Scientist: The target is a site-specific integrase from Burkholderiales: MTINRHSKSVTPIHKSYARQMANLWSSCGESKTKHAKTLTKQDIELVLTYIEPRQHAPRNRALLMITYYSGMRVGEVAGLRYKDIVDVDRNIRAEILLLPEITNGAAERTVFISEKLRLELTHYLNVTEFRDPHDKFFYTQKKNSEGFTPNTLAQHFHYLYRRSGVVGATGHSGRRSFIKNLASKGVSVHVLADLAGHKSVATTRQYINKKEDVQRQAVELI

The starting binder is a nanobody: EVQLVESGGGLVQPGGSLRLSCAASGFTISLYSVSWVRQAPGKGLEWIGRINILGRTFYNPSLKSLVTISRDNSKNTLYLQMNSLRAEDTATYYCATSPFGFTYYLYYEYWGQGTTVTVSS

Backbone model:
Amino acid sequence: MTINRHSKSVTPIHKSYARQMANLWSSCGESKTKHAKTLTKQDIELVLTYIEPRQHAPRNRALLMITYYSGMRVGEVAGLRYKDIVDVDRNIRAEILLLPEITNGAAERTVFISEKLRLELTHYLNVTEFRDPHDKFFYTQKKNSEGFTPNTLAQHFHYLYRRSGVVGATGHSGRRSFIKNLASKGVSVHVLADLAGHKSVATTRQYINKKEDVQRQAVELI
Amino acid sequence: EVQLVESGGGLVQPGGSLRLSCAASGFTISLYSVSWVRQAPGKGLEWIGRINILGRTFYNPSLKSLVTISRDNSKNTLYLQMNSLRAEDTATYYCATSPFGFTYYLYYEYWGQGTTVTVSS
Repeated sequence: MTINRHSKSVTPIHKSYARQMANLWSSCGESKTKHAKTLTKQDIELVLTYIEPRQHAPRNRALLMITYYSGMRVGEVAGLRYKDIVDVDRNIRAEILLLPEITNGAAERTVFISEKLRLELTHYLNVTEFRDPHDKFFYTQKKNSEGFTPNTLAQHFHYLYRRSGVVGATGHSGRRSFIKNLASKGVSVHVLADLAGHKSVATTRQYINKKEDVQRQAVELI
Repeated sequence: EVQLVESGGGLVQPGGSLRLSCAASGFTISLYSVSWVRQAPGKGLEWIGRINILGRTFYNPSLKSLVTISRDNSKNTLYLQMNSLRAEDTATYYCATSPFGFTYYLYYEYWGQGTTVTVSS
């Protein structure tokens, strides 16, 4: 299913550049997130069990956890640098400001790092050598500043899920699970839209369970 | 209802052995990574080890020679065998599970009530 990704409110400053970036990142758009498999706890365990005995286990675990617990898009995760997520005292930040160059021209937003996620990222930080604040936080191997591109990280997630036996999961599954889990816990649609970086609440509403029993329960609250 | 219940604690002489059990109900124990953790009186939590869904075990290096973790899937039960017990092994022993119990023992979603082991003459 293809979603129209053109924004009516955006005036291109550099038409060729903006079009190229939009085309590059359109495969990581919200349409793919809405249709991605939602990860169960058992799915998470399958992936972790696959990762555990293999090279780059702390990195691959942190990649899974950051999408699942922060809802960041794959392209946003690929773009993170050390300075974006680690403070001057070498602690994982409680909040990350995602600027438009990371959000692929979308509005900037704050990503909140839960304690659970911070502990996971701290372990990765502690077993990984970083030499420059501009180094990619999630780098591949052999080179300090090299990391995933959006496309290679998406392929990496596809590989991890396929090898783990989690059928139907993609690099968008972590973000989908983040949104769905918060929705199921009753987070308001407006807060959820802000956390997900949605410009319209209508986009966020597509993740909310509309079962009749939930609606019936709601009217009993007053 | 997810529940973990530890048993098998008690008084043991120094040098003795003890096997603790952790019975799971409301979920299938073999689908989760499950850990043993202990807390001595007045001390913090100490991770003992875990078993993952493939049955592979991992241990705290300082305890590795003294403990063995096993699982009986037909009984939905996890075991901790402890040998050569010393007074410093006096603690409350818990089993705990989390999908994130890999090498990071930082957060467990479900805990048992614990079983107390006292090592004393």

Where do they meet?

Colleague: On a helical patch of the target that includes E45, L48, E52, R61 and M65. Numbering runs sequentially along each chain, without an antibody scheme. All structures and binding outcomes here are computed, not measured. Each variant is compared with the reference, the best design so far.

Scientist: In CDR2, binder I53 rests against target E45. What does I53Q do?

Colleague: Predicted binding is weaker. No reliable pose emerges, so a preference for a nonpolar side chain here is only an inference.

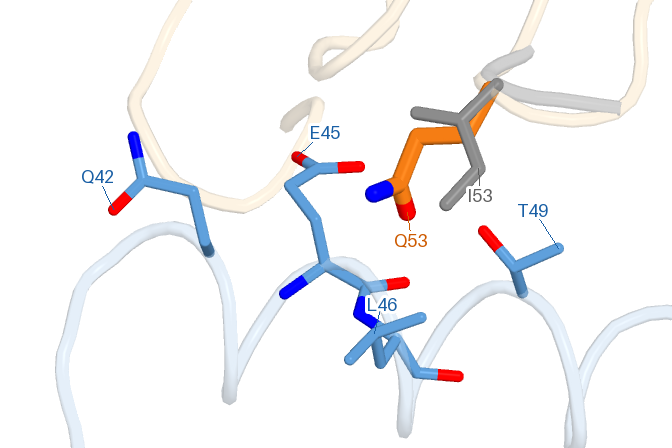
I53Q on the earlier pose, with the old side chain gray, the new one orange, and target Q42, E45, L46 and T49 blue. Only one of the repeated predictions is pictured each time, with dashes for its possible hydrogen bonds; the text counts only contacts that most of the models share.

Scientist: What about F102I with Y104Q, in CDR3? F102 lies against target R61, while Y104 has no lasting contact.

Colleague: The pair weakens predicted binding and leaves the pose uncertain. Losing the ring beside R61 may matter, but either substitution could be responsible.

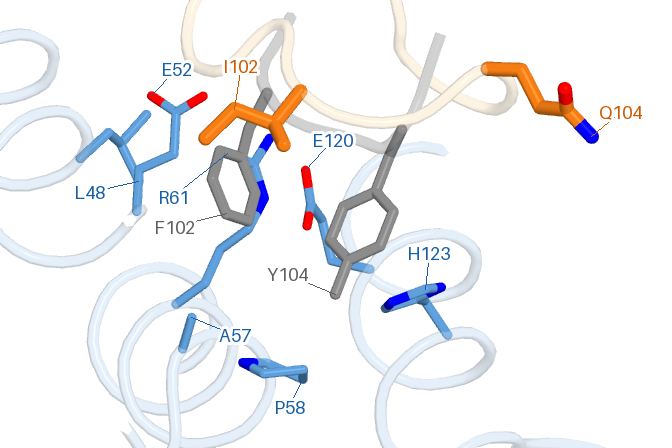
F102I and Y104Q on the earlier pose, near target residues including E52, R61 and H123.

Scientist: Neither L31 in CDR1 nor E109 in CDR3 touches the target consistently. How does L31T with E109D fare?

Colleague: Predicted binding is much stronger, and this becomes the reference. T31 grazes target K41, and D109 grazes target K116. Binder T103 gains a backbone hydrogen bond to target E52, while binder F100 loses one to R61. These modest changes hardly explain so large a gain.

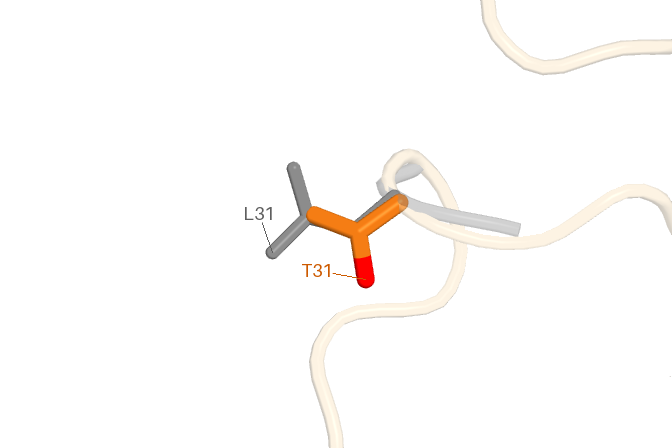
L31T, with the old binder laid onto the new pose and no target residue near enough to draw.

Scientist: Suppose T31Y comes with T103A. T31 only brushes target K41, whereas T103 packs against target E52 and hydrogen-bonds to it.

Colleague: That gives weaker predicted binding. Y31 makes a backbone hydrogen bond to K41, but A103 has no stable contact. Removing threonine's hydroxyl, a good partner for a carboxylate, is a plausible cause, though it isn't isolated.

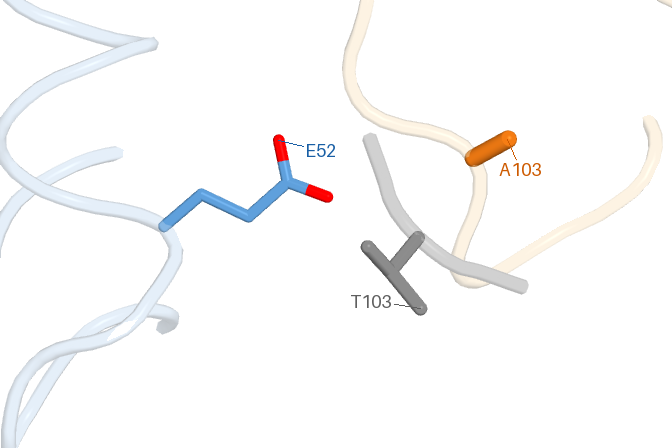
T103A beside target E52.

Scientist: Y107, in CDR3, sits against target L119. What happens with Y107E?

Colleague: Predicted binding becomes much weaker. E107 still reaches L119, but a charged group probably suits that leucine far less than a broad ring does. Neighboring contacts also rearrange, and binder T103 loses its backbone bond to target E52.

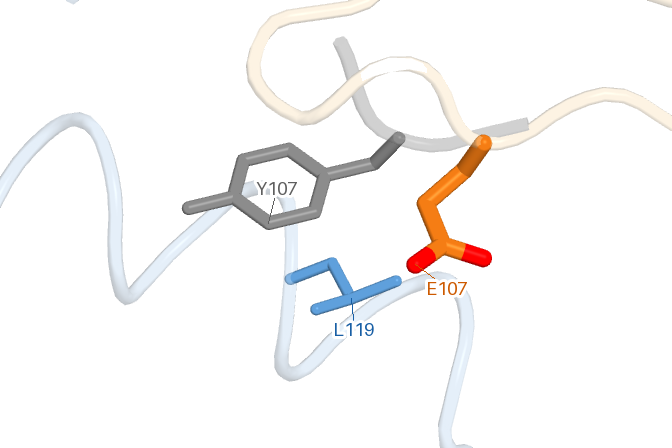
Y107E beside target L119.

Scientist: And T31E with Y107I, changing the residues by target K41 and L119?

Colleague: The prediction is for weaker binding. E31 forms a backbone hydrogen bond to K41 and I107 keeps the L119 contact, but binder T103 again loses its backbone bond. Hydrophobicity alone may be insufficient at 107, although the paired change clouds that reading.

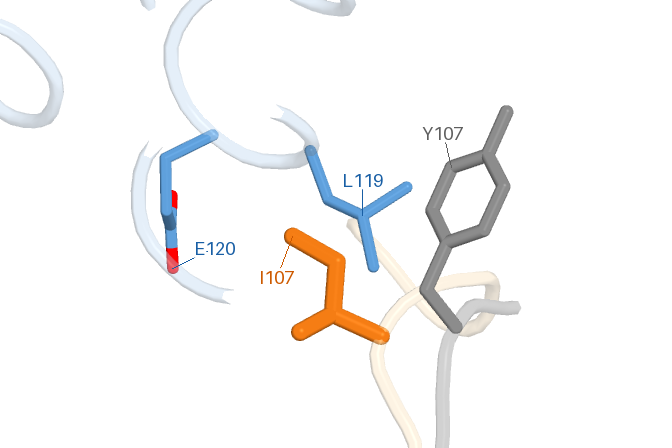
Y107I with target L119 and E120.

Scientist: Binder N52 contacts target E45 and hydrogen-bonds to T49. Binder F100 nestles among target K41, I44, L48 and M65. What of N52K with F100N?

Colleague: Binding is predicted to be far weaker, with no dependable pose. Asparagine is a poor match for a largely nonpolar pocket, and lysine may not preserve the T49 bond. Their effects can't be separated.

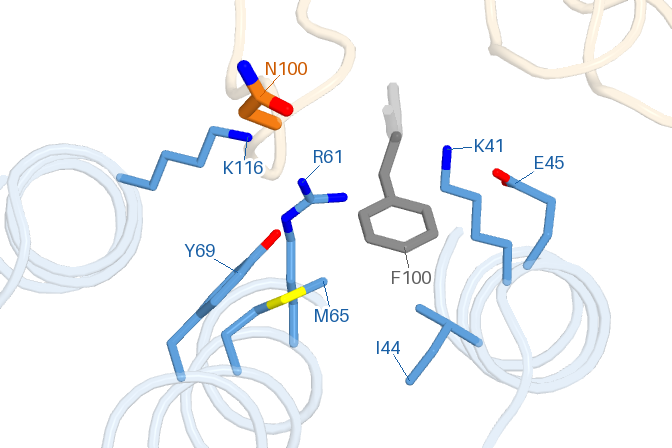
F100N on the earlier pose, among target residues including K41, I44, M65 and Y69.

Scientist: P99, in CDR3, lightly touches target E45 and K116. What does P99D bring?

Colleague: Stronger predicted binding, so D99 joins the reference. It packs against target K41 and forms salt bridges with both K41 and K116. A negative charge between two lysines is the likely benefit.

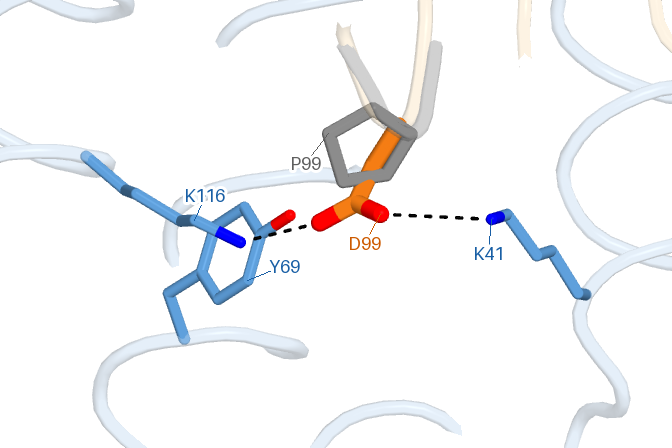
P99D with target K41, Y69 and K116.

Scientist: How about T103S, given that threonine's hydrogen bonds to target E52?

Colleague: Predicted binding is essentially unchanged, and the reference keeps T103. Serine preserves both the backbone and side-chain bonds, suggesting that threonine's methyl group adds little.

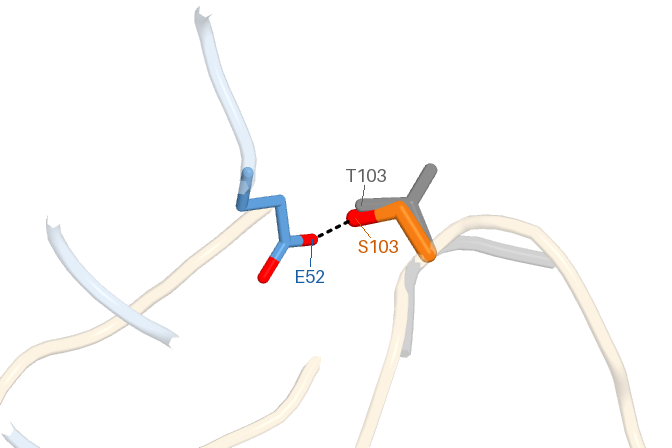
T103S beside target E52.

Scientist: In CDR2, R56 leans on target T49. What follows from R56V?

Colleague: Predicted binding strengthens, and V56 is carried forward. Valine retains the contact, while binder F58 now also meets T49 and binder F102 reaches target P58. A compact, uncharged side chain may let its neighbors settle closer.

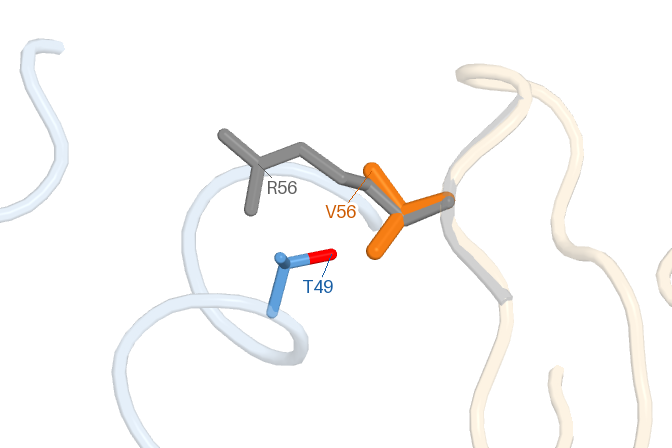
R56V beside target T49.

Scientist: What if F100A is the only substitution, where the ring meets target K41, I44, L48 and M65?

Colleague: Then predicted binding is far weaker. The pose shifts, A100 merely skims target K41, Y69 and K116, and binder D99 loses its salt bridges. Binder R50 also ends up near the like-charged target R61. The ring appears to anchor the loop.

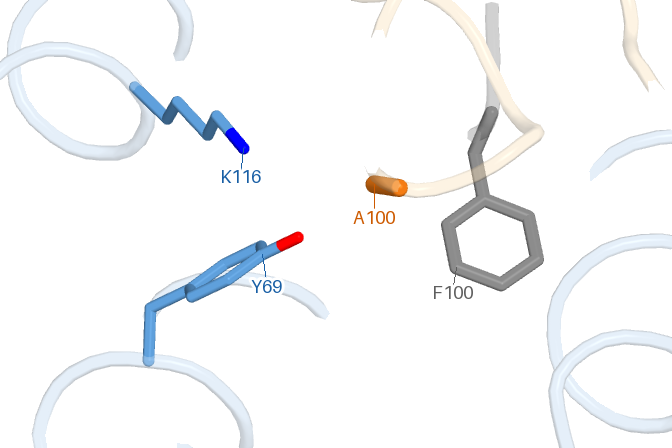
F100A with target Y69 and K116, the old binder laid onto the new pose.

Scientist: Consider F58H with Y110N. F58 covers target T49 and E52, and Y110, in CDR3, has no regular partner on the target.

Colleague: This variant has weaker predicted binding. H58 scarcely reaches E52, N110 has no regular partner either, and binder N52 and V56 lose their hold on T49. Phenylalanine may support that stretch of CDR2, though an indirect effect of Y110N remains possible.

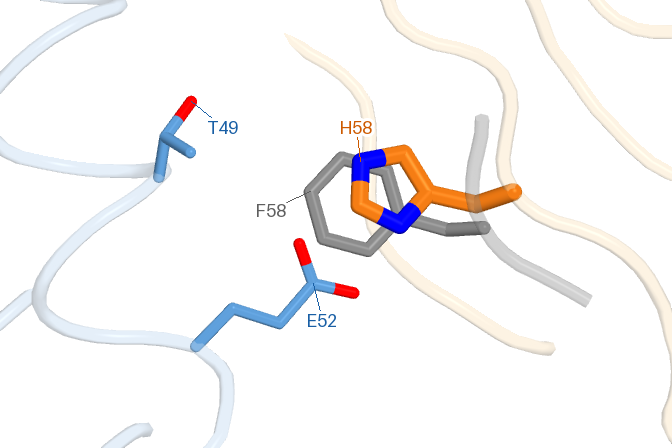
F58H with target T49 and E52.

Scientist: Binder R50 forms a salt bridge with target E52, and Y107 still meets target L119. How does R50Y with Y107W compare?

Colleague: Predicted binding weakens. In a shifted pose, Y50 makes no persistent contact, while W107 spans target K116 and L119. The lost salt bridge may outweigh the added packing, or tryptophan's bulk may itself displace the binder.

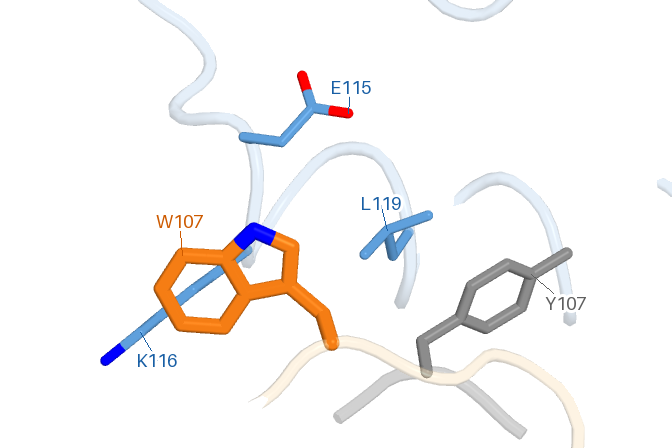
Y107W with target E115, K116 and L119.

Scientist: And Y107L alone, at that same contact with target L119?

Colleague: It is predicted to bind more weakly. Leucine still lies against L119, so the contacts don't explain the difference. Tyrosine's flat ring may simply fit better.

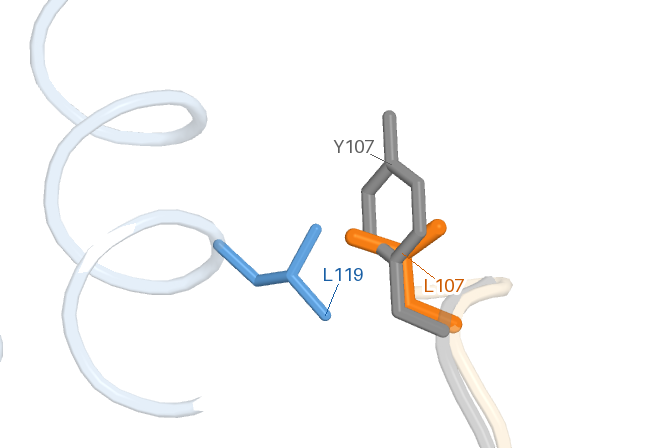
Y107L beside target L119.

Scientist: What about I53N with Y107G? In this reference, I53 contacts target K41, Q42 and E45, and Y107 contacts target L119.

Colleague: Much weaker binding is predicted. N53 only brushes E45, and G107 hardly reaches target K116 and L119. The binder shifts, its N52 and L54 losing their packing against E45. Stripping nonpolar surface from two loops probably unseats it.

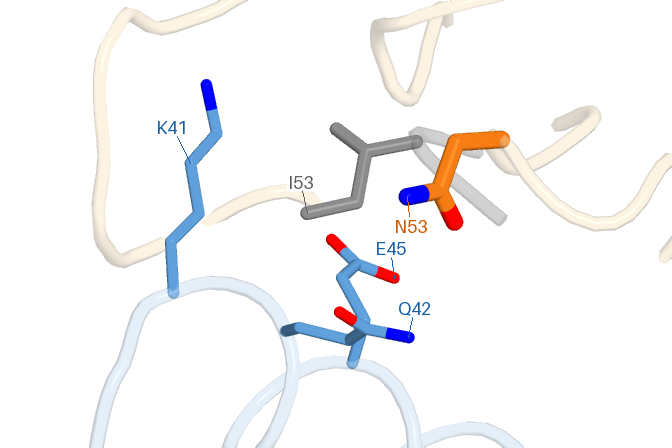
I53N with target K41, Q42 and E45.

Scientist: Binder D109 now has no consistent target contact. What does D109E, restoring the starting residue, do?

Colleague: Predicted binding is weaker. E109 gains packing and a salt bridge with target K116, yet binder N52, V56 and F58 all lose contacts with target T49. The longer side chain may favor one edge of the interface at the other's expense.

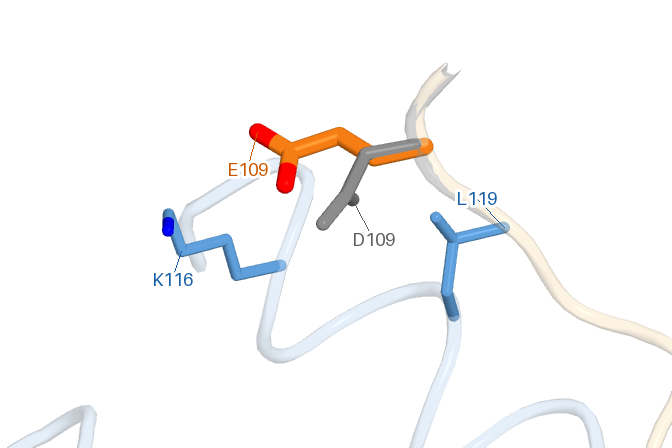
D109E with target K116 and L119, the old binder laid onto the new pose.

Scientist: Which design comes out best overall?

Colleague: The one carrying L31T, R56V, P99D and E109D. Its predicted binding is much stronger than the start's, and its interface is confidently modeled.

Its sequence is: EVQLVESGGGLVQPGGSLRLSCAASGFTISTYSVSWVRQAPGKGLEWIGRINILGVTFYNPSLKSLVTISRDNSKNTLYLQMNSLRAEDTATYYCATSDFGFTYYLYYDYWGQGTTVTVSS

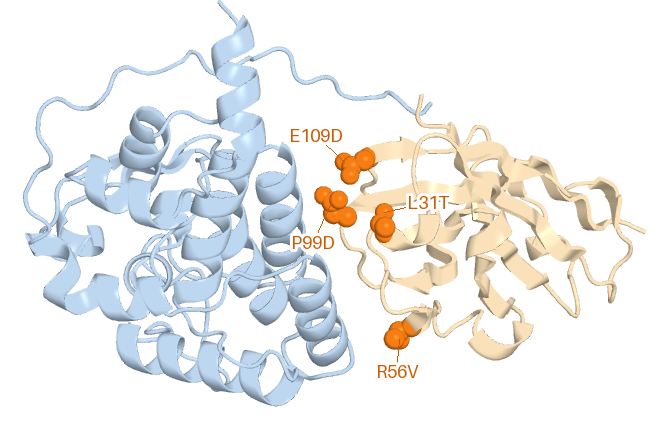
The whole final complex, target pale blue and binder pale orange, with side chains that differ from the start as orange spheres.

Scientist: So what does this target want from a binder?

Colleague: In CDR3, the predictions favor phenylalanine at 100 against target I44, L48 and M65, aspartate at 99 between target K41 and K116, and tyrosine at 107 on target L119. Position 103 takes threonine or serine, offering a hydroxyl to target E52, and aspartate outranks glutamate at 109. In CDR2, they favor compact nonpolar residues: isoleucine at 53 by target E45, and valine at 56 by target T49.

Paired substitutions give less certain support for keeping the binder's T31, its R50 salt bridge, its N52 hydrogen bond, and the rings of F58 and F102. The predictions argue against shrinking F100, putting a negative charge at 107, or adding a salt bridge at the cost of the contacts around target T49.